Side-chain substitutions in a nanobody designed against an actinomycete cupin domain protein

A surface that sets hydrophobic side chains directly beside charged ones poses a particular problem for a binder, which must cover the former without stripping water from the latter and leaving them unpartnered. The site considered here, on a cupin domain-containing protein from Actinomycetes, was of this kind. Its strands and adjoining loops presented leucine, valine and tryptophan among aspartate, glutamate and arginine. The binder was a nanobody (VHH) of 126 residues. Every structure and binding effect described here was predicted computationally, and none was measured.

Target sequence: MGAMVDWRLTEPGRQLDANLVRLSPEHRIEPHVEPDLDVLIVVVEGDGTAHADDVEHSLEPGALVWLPRGTRRSLHAGPRGLGYLTLHQRRPGMWIKRR

Starting nanobody sequence: QVQLVESGGGLVQAGGSLRLSCAASGRTSIIFAMGWFRQAPGKEREIVGAITRLLGTTYYADSVRGRVTISRDYAQNTVYLQMNSLKPEDTAVYYCAASTNLNVARASRESSYAYWGQGTQVTVSS

The predicted pose of the binder on its target:
């Protein structure tokens, strides 16, 4: 137990998705790849580390972490936990192809 | 748009306890901290304490440290102020406030708070 989405953006017509996430102290998000979406992380509270491929990022309030699609990423919350915002493009819905 | 509604104020004898509640409604997704403030007659409004949204970090004014506790119910968007060992000097209108500032380290500063409740009177009799 240790990761919770506190809030998700659900506004009609949005072009971006956003999530507020909190991680319990010492919680680890296992390495994974997002193949389709670039993600920006904005740290709001707490501390921790993120790894993006072979690069380690210290996470503290105000930190920005850019995770392009295809990056292998993991996160590790520090002793106080970690609160952050994720921002990424909304997956396009079904829409009419341009001629 | 955020609405804040305080409850729980009233008359209490010195040495007593009181719990205030603040329910937030509306566009609560923009709230990153909640604070309690008070204003006694003829005095400037002052912070009592604050709590951050995501990790629940609390801040307390020195004048109340050790006598008050702020807590939050994540499920209900409600913040509580538990006050113990009340003194006549605690008599004031108590306000709930919400900050939209992502920099939660500033949650102790009144200037960070964009939304305010109507206030609830607390009167401590000797």
């Amino acid at each position: 137990m240790g990761a919770m989405v506190d809030w998700r953006l659900t506004e009609p017509g949005r072009q971006l998705d956003a999530n507020l996430v909190r991680l319990s102290p010492e919680h680890r998000i296992e390495p994974h790849v997002e193949p389709d979406l670039d993600v920006l992380i904005v740290v709001v509270e707490g501390d921790g580390t993120a790894h993006a491929d072979d690069v380690e990022h210290s996470l503290e309030p105000g930190a920005l972490v850019w995770l392009p699609r295809g990056t292998r990423r993991s996160l590790h919350a520090g002793p106080r936990g970690l609160g952050y915002l994720t921002l990424h493009q909304r997956r396009p819905g079904m829409w009419i192809k341009r001629r | 748009q955020v609405q804040l509604v305080e409850s729980g104020g009233g008359l209490v004898q010195a040495g007593g306890s009181l719990r205030l509640s603040c329910a937030a409604s509306g566009r609560t997704s923009i709230i990153f901290a909640m604070g309690w403030f008070r204003q006694a007659p003829g005095k400037e409004r002052e912070i009592v304490g604050a709590i951050t949204r995501l990790l629940g970090t609390t801040y307390y004014a020195d004048s109340v440290r050790g006598r008050v506790t702020i807590s939050r119910d994540y499920a209900q968007n409600t913040v509580y102020l538990q006050m113990n060992s009340l003194k006549p000097e605690d008599t004031a209108v108590y306000y709930c406030a919400a900050s939209t500032n992502l920099n939660v380290a500033r949650a102790s500063r009144e200037s960070s708070y964009a939304y305010w409740g109507q206030g609830t009177q607390v009167t401590v009799s000797s």

Residues were numbered sequentially along each chain, without an antibody numbering scheme. Of the nanobody's three binding loops, CDR2 supplied much of the starting interface. Its T52 and T57 hydrogen-bonded to target E45, and its R53 formed a salt bridge with target D6 while resting against target L20. Binder L54 lay against target D6, L20, V44 and G83, all strand residues, and binder L55 against target E45, G81 and L82, with a backbone hydrogen bond to E45. In CDR1, S29 met target W7 and F32 covered target L20 and V44. In CDR3, L102 contacted target V44 and V104 contacted target E45, while framework Y74 leaned on target R22.

In each round a script chose substitutions and applied them to the parent, meaning the best design up to that point. All substitutions were in the binder.

In round 1, binding was evaluated for V104T + A105R, a pair in CDR3 that was predicted to hurt it. Binder V104 had packed against target E45, whereas T104 only grazed target V44 and E45. Binder A105 had no consistent partner, and R105 merely brushed target P61. The contact of binder S29 with target W7 also disappeared. Looser packing may have explained the loss, although the two substitutions were not separated. The starting design remained the parent.

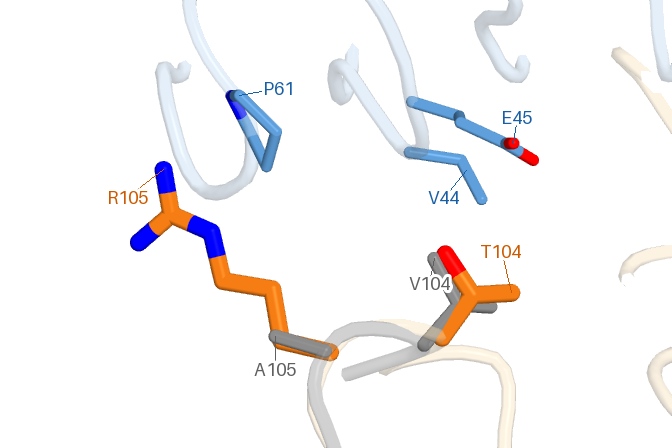
V104T + A105R near target V44, E45 and P61, with old side chains in gray, new ones in orange and target residues in blue. Only one of the repeated predictions is pictured each time, with dashes for its possible hydrogen bonds; the text goes by what most predictions agree on, which may be fewer bonds.

The round 2 variant, L55M + R106L, was expected to bind the target far more weakly than the parent. It could not be placed reliably on the target, so its contacts were unknown. Binder L55 had been seated against target E45, G81 and L82, while R106 in CDR3 had made no lasting contact, which made the CDR2 substitution the likelier cause.

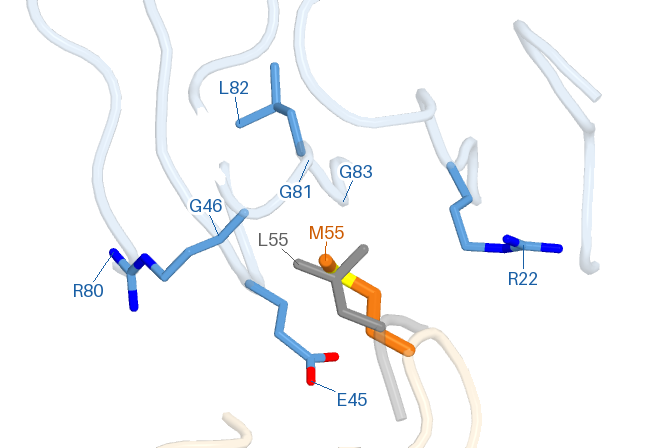
L55M with target R22, E45, G46 and R80 through G83.

With the parent as the baseline, T28W + L55M in round 3 sharply lowered predicted affinity. Again no dependable arrangement of the complex emerged. Binder T28 in CDR1 had not steadily engaged the target, and the element shared with the previous round was the replacement of the leucine beside target E45.

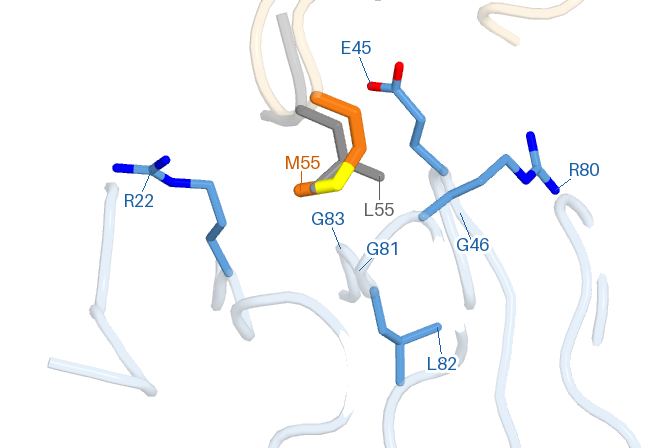
The L55M substitution of round 3, with target R22, E45, G81 and L82 among the residues drawn.

Round 4 assessed L55M alone, and the computed verdict was strongly detrimental. This substitution was thus sufficient to leave the starting design without a well-defined binding mode. Methionine is also hydrophobic, but it is longer, unbranched and more flexible than leucine, and in this background it may have held CDR2 less firmly against target E45, G81 and L82.

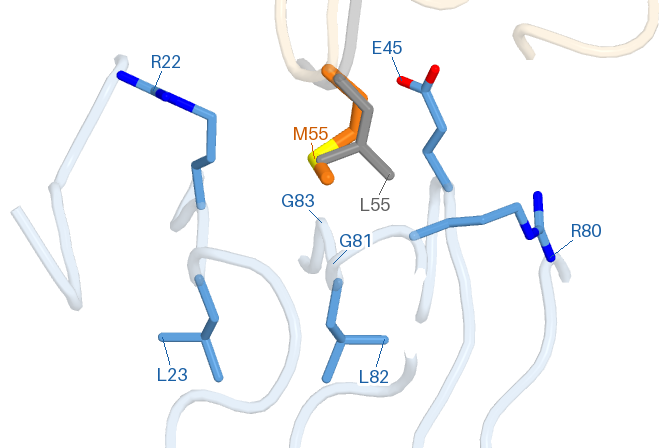
L55M with target R22, L23, E45 and R80 through G83.

Much weaker binding was computed for L55M + A105R in round 5. The position of the nanobody was once more uncertain. An arginine at binder position 105, where alanine had no regular target contact, evidently did not compensate for the change in CDR2, and the parent was retained.

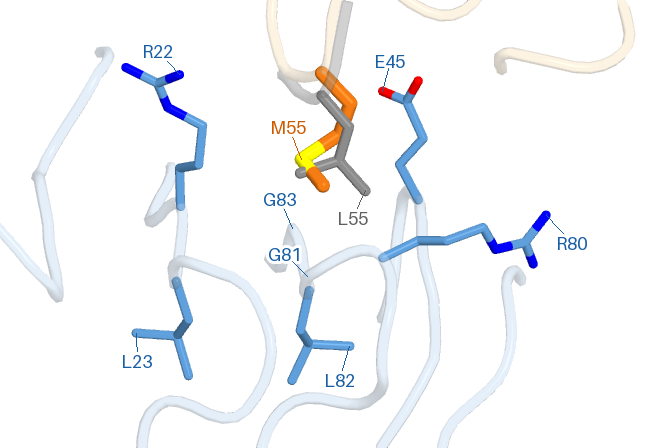
The L55M substitution of round 5, shown with target residues including R22, E45, G81 and L82.

In round 6, the S29M variant performed better against the target than the parent in the predictions. Binder S29 had rested on target W7, but M29 found no stable partner, and the neighboring binder I30 took over the tryptophan. Isoleucine offers an indole ring more nonpolar surface than serine does, so the benefit may have come indirectly from a rearrangement of CDR1. The S29M variant became the parent.

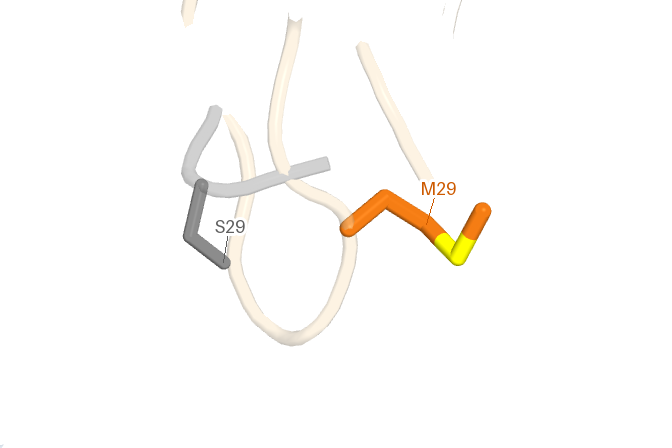
S29M, with the old binder laid onto the new pose and no target residue near enough to be drawn.

Round 7 evaluated I30Y + F32I + L54M + T57I, which greatly hurt modelled binding. Binder Y30 stayed on target W7, joined by binder M29, but I32 only skimmed target L20 and E45 where phenylalanine had covered L20 and V44. Binder M54 left target D6, extended to target V21 and R22, and made a backbone hydrogen bond to target E45. Binder I57, lacking a hydroxyl, exchanged the hydrogen bond to target E45 for packing on target R80. In the framework, Y74 left target R22, and R72 came close to that same arginine. Lost aromatic packing, the missing hydroxyl and repulsion between positive charges could each have contributed.

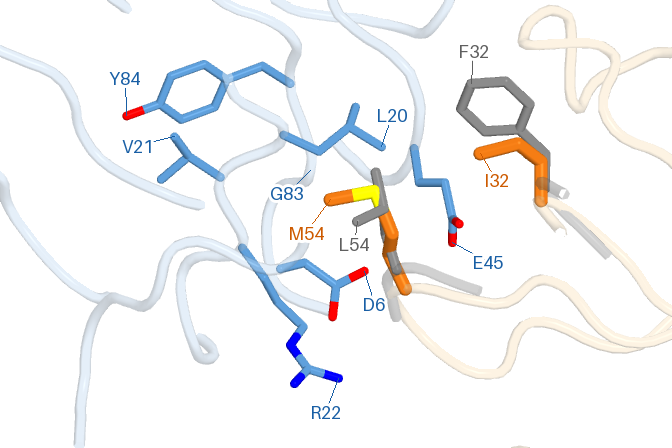
L54M and F32I with target D6, L20, V21, R22, E45, G83 and Y84.

Round 8 applied L55M to the parent carrying M29, and this variant was expected to bind more weakly. Here the complex was well defined. Binder M55 preserved the backbone hydrogen bond to target E45 and the packing on target E45, G81 and L82, and it additionally reached target R22. These contacts did not explain the decline. The penalty was smaller than in round 4, suggesting that the effect of methionine depended on the rest of the binder. The parent kept L55.

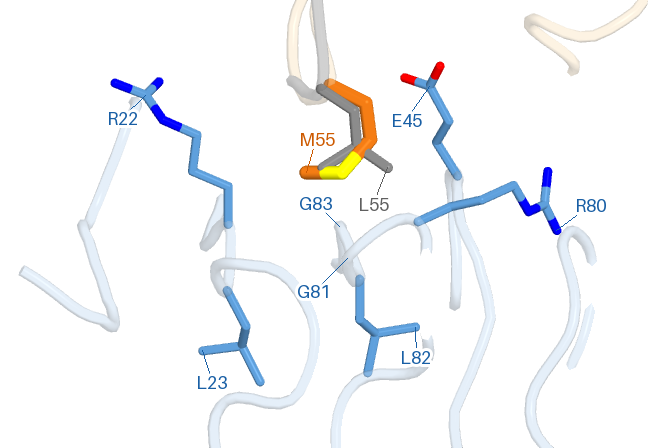
L55M in round 8, beside target R22, L23, E45 and R80 through G83.

Relative to the parent, R27P + R53N + L54I + V104T in round 9 lowered predicted affinity substantially. The salt bridges from binder R27 to target E11 and from binder R53 to target D6 were both lost, leaving P27 in marginal contact with target W7 and N53 with target D6. Binder I54 kept target L20, V44 and G83 and gained a backbone hydrogen bond to target R22, against which both it and binder L55 now packed. Binder T104 sat only loosely by target V44 and E45. Removing arginines that faced acidic residues was a plausible cause, though neither was tested alone.

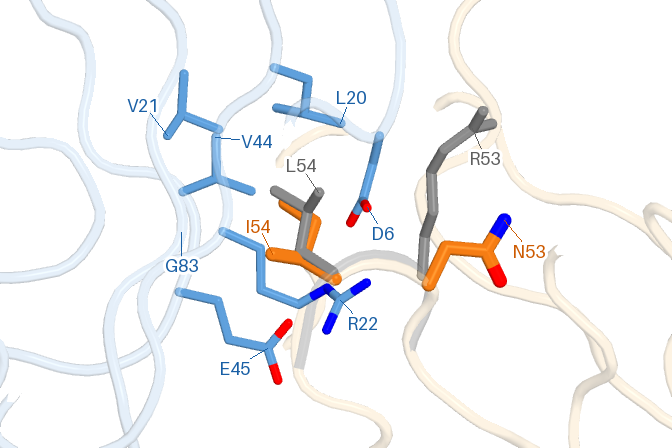
L54I and R53N with target D6, L20, V21, R22, V44, E45 and G83.

For L54I + L55R + T57S + L102Y in round 10, the predicted verdict was severely detrimental. No trustworthy model of the complex resulted. In the parent, binder L54 and L102 had both lain against target V44, while binder L55 and T57 had hydrogen-bonded to target E45. Altering shape and charge around these adjacent target residues all at once probably disrupted the center of the interface.

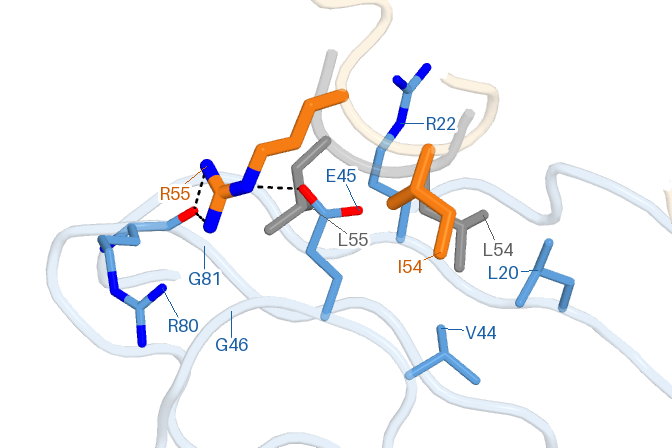
L54I and L55R with target L20, R22, V44, E45, G46, R80 and G81.

Far weaker binding was computed for L54H + L55F in round 11, and the nanobody adopted no clear orientation. The two binder leucines had together covered a patch running from target L20 and V44 to target G81, L82 and G83. Rigid, flat rings, one of them polar, may have fitted this surface less well than aliphatic chains.

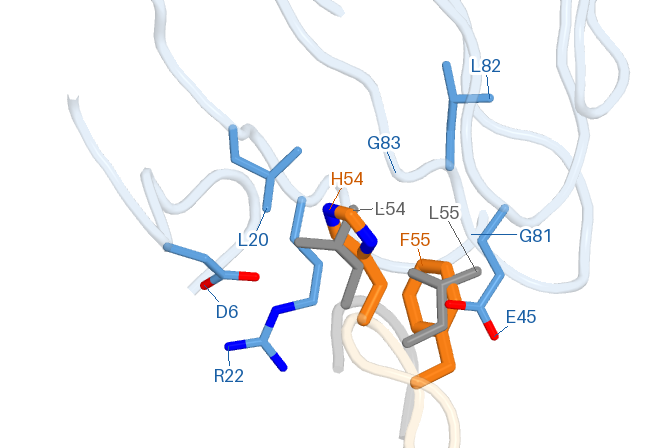
L54H + L55F with target D6, L20, R22, E45, G81, L82 and G83.

In round 12, the I30Y variant was predicted to perform about on par with the parent. Binder Y30 did not maintain the contact that isoleucine had made with target W7, but binder M29 moved onto that ring. CDR1 appeared able to cover the tryptophan from either position, which may have made the exchange neutral. The substitution was not carried forward.

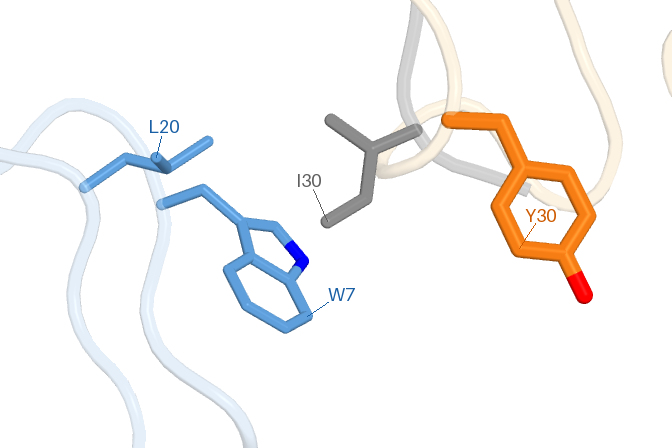
I30Y with target W7 and L20.

Binding was evaluated in round 13 for L55R + T57R, which was predicted to hurt it badly. Both binder positions had hydrogen-bonded to target E45, and arginine might seem a natural partner for glutamate, yet the variant had no reliable placement. Target R22 and R80 also bordered this region, so the long cationic side chains may have met repulsion as well as crowding.

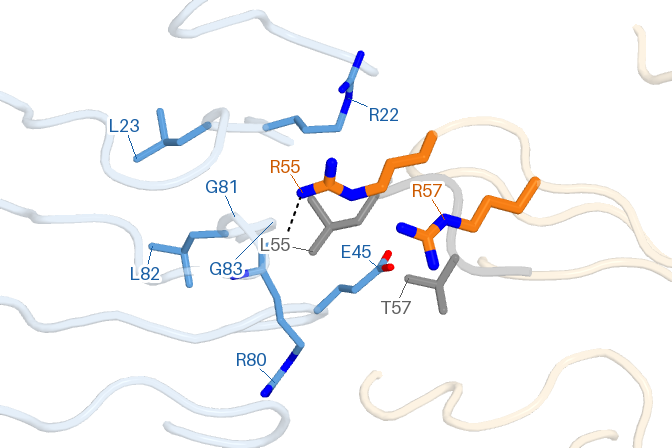
L55R + T57R with target R22, L23, E45 and R80 through G83.

The I30L + L55P variant of round 14 was expected to bind much more weakly than the parent. Its binding geometry remained unresolved. Proline lacks an amide hydrogen and restricts the main chain, so it was probably ill suited to binder position 55, which had made a backbone hydrogen bond with target E45. Any effect of binder L30 at target W7 could not be distinguished.

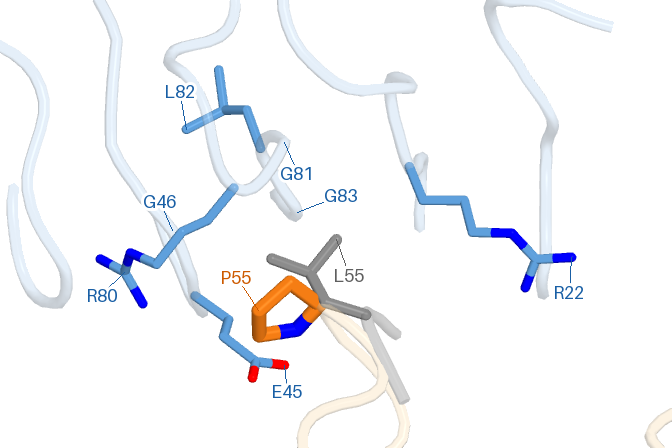
L55P, with the variant laid onto the earlier design's pose, near target R22, E45, G46 and R80 through G83.

Taking the parent as the baseline, V104F in round 15 greatly lowered computed affinity. Binder F104 retained the valine's packing on target E45 and added target V44, while binder I30 gained a contact with target L20. The contacts alone therefore did not account for the result. The large ring may have strained CDR3 or screened the glutamate from water without offering it a hydrogen bond.

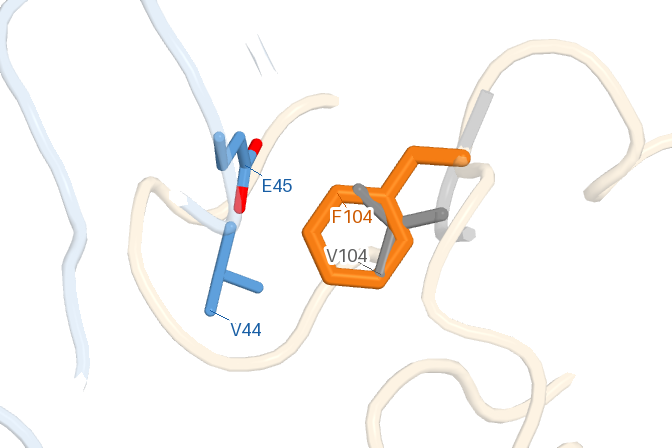
V104F with target V44 and E45.

Round 16 assessed T52G + N101D + V104T + S111G, and the prediction was highly unfavorable. No credible complex was obtained. Binder T52 had both hydrogen-bonded to and packed against target E45, and glycine removed that side chain entirely. Binder V104 had touched the same glutamate, whereas N101 and S111 in CDR3 had no persistent contacts. Reduced support around target E45 and greater loop flexibility were possible explanations.

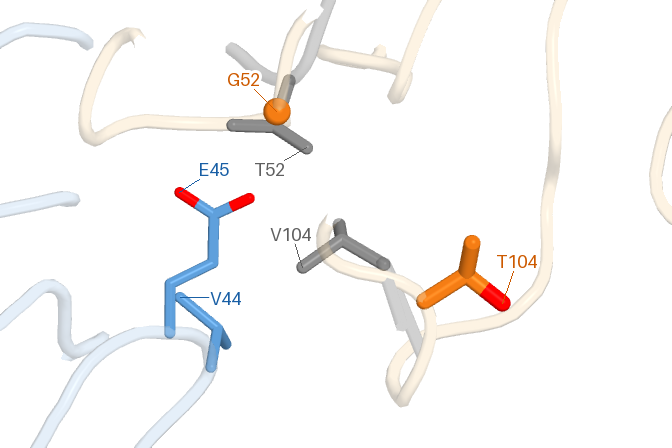
T52G and V104T with target V44 and E45.

The calculation for F32Y + R53G + L55F + L102E in round 17 gave far weaker binding, with no settled position on the target. The set removed the binder arginine paired with target D6 and put a carboxylate where binder L102 had met the nonpolar target V44. It also added a hydroxyl to the ring over target L20 and V44 and enlarged the side chain beside target G81 and L82. Any of these could have been costly, and the S29M design remained the parent.

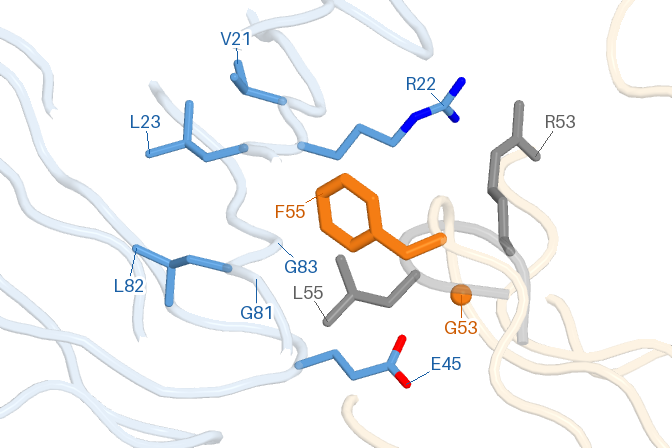
L55F and R53G, with the variant laid onto the earlier design's pose, near target V21, R22, L23, E45, G81, L82 and G83.

In round 18, the T28W + I30V variant outperformed the parent in modelled binding. Binder V30 kept the contact with target W7 using a smaller branched side chain, and binder W28, like the threonine before it, had no consistent partner. The contacts offered no clear reason for the gain, and neither substitution could be credited separately. Both were carried forward with M29 in the new parent.

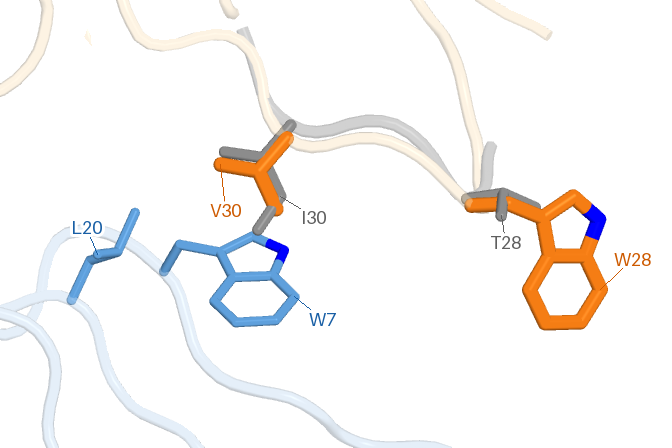
I30V and T28W with target W7 and L20.

Round 19 evaluated M29P + L55M + V104T + A105R, which was predicted to help binding. Binder P29 made no sustained target contact, but the adjacent W28 now packed on target W7 and L9 and hydrogen-bonded to target E11. Binder M55 kept the leucine's contacts, including the backbone hydrogen bond, and extended to target R22 and G46. Binder T104 packed on target E45, binder R105 had no regular partner, and binder T57 lost its hydrogen bond to E45. Proline may have stiffened CDR1 in a shape that presented W28 to the target, although no variant isolated this effect. All four substitutions were kept, including three that had been unfavorable, singly or together, in earlier backgrounds.

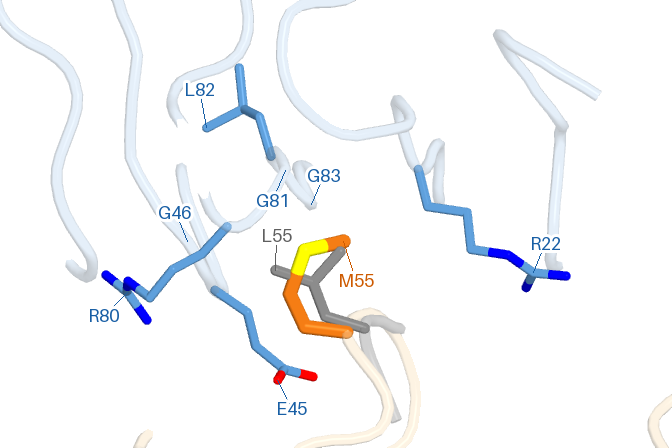
L55M in round 19, with target R22, E45, G46 and R80 through G83.

The round 19 variant was the best design overall and was predicted to bind far better than the starting nanobody, from which it differed by T28W + S29P + I30V + L55M + V104T + A105R.

Final nanobody sequence: QVQLVESGGGLVQAGGSLRLSCAASGRWPVIFAMGWFRQAPGKEREIVGAITRLMGTTYYADSVRGRVTISRDYAQNTVYLQMNSLKPEDTAVYYCAASTNLNTRRASRESSYAYWGQGTQVTVSS

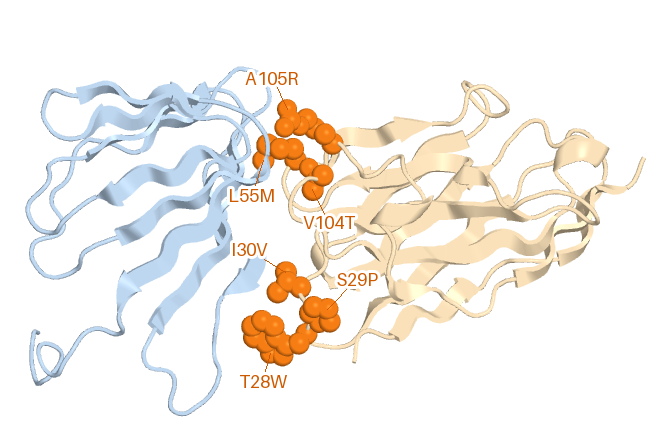
The whole final complex, with the target in pale blue, the binder in pale orange and the side chains that differ from the start as orange spheres.

Taken together, the predictions favored a binder that covered target L20 and V44 with nonpolar side chains, supplied by F32, L54 and L102, and gave the surrounding acidic residues polar partners. Target E45 was held by a hydrogen bond from binder T52 and by backbone hydrogen bonds with binder residues 54 and 55, with a small branched residue alongside at position 104. Binder R53 and R27 paired with target D6 and E11, respectively, and R27 also hydrogen-bonded to target T10 and the backbone of target R8. Around target W7 and L9, the favored CDR1 offered tryptophan at position 28 and valine at position 30, with proline between them. Framework Y74 lay against target R22.

Binder position 55 was best served by a nonaromatic hydrophobic chain, with methionine favored only in the final combination and unfavorable whenever it was introduced alone. The predictions clearly disfavored phenylalanine at binder position 104. They also disfavored combinations that put arginine, proline or an aromatic ring at position 55, removed the salt-bridging arginines or T52, or replaced F32, L54 or L102, although the individual costs were not resolved. Additional contacts did not by themselves improve predicted binding, and the best design extended the reach of CDR1 while leaving the hydrophobic center covered and its acidic neighbors partnered.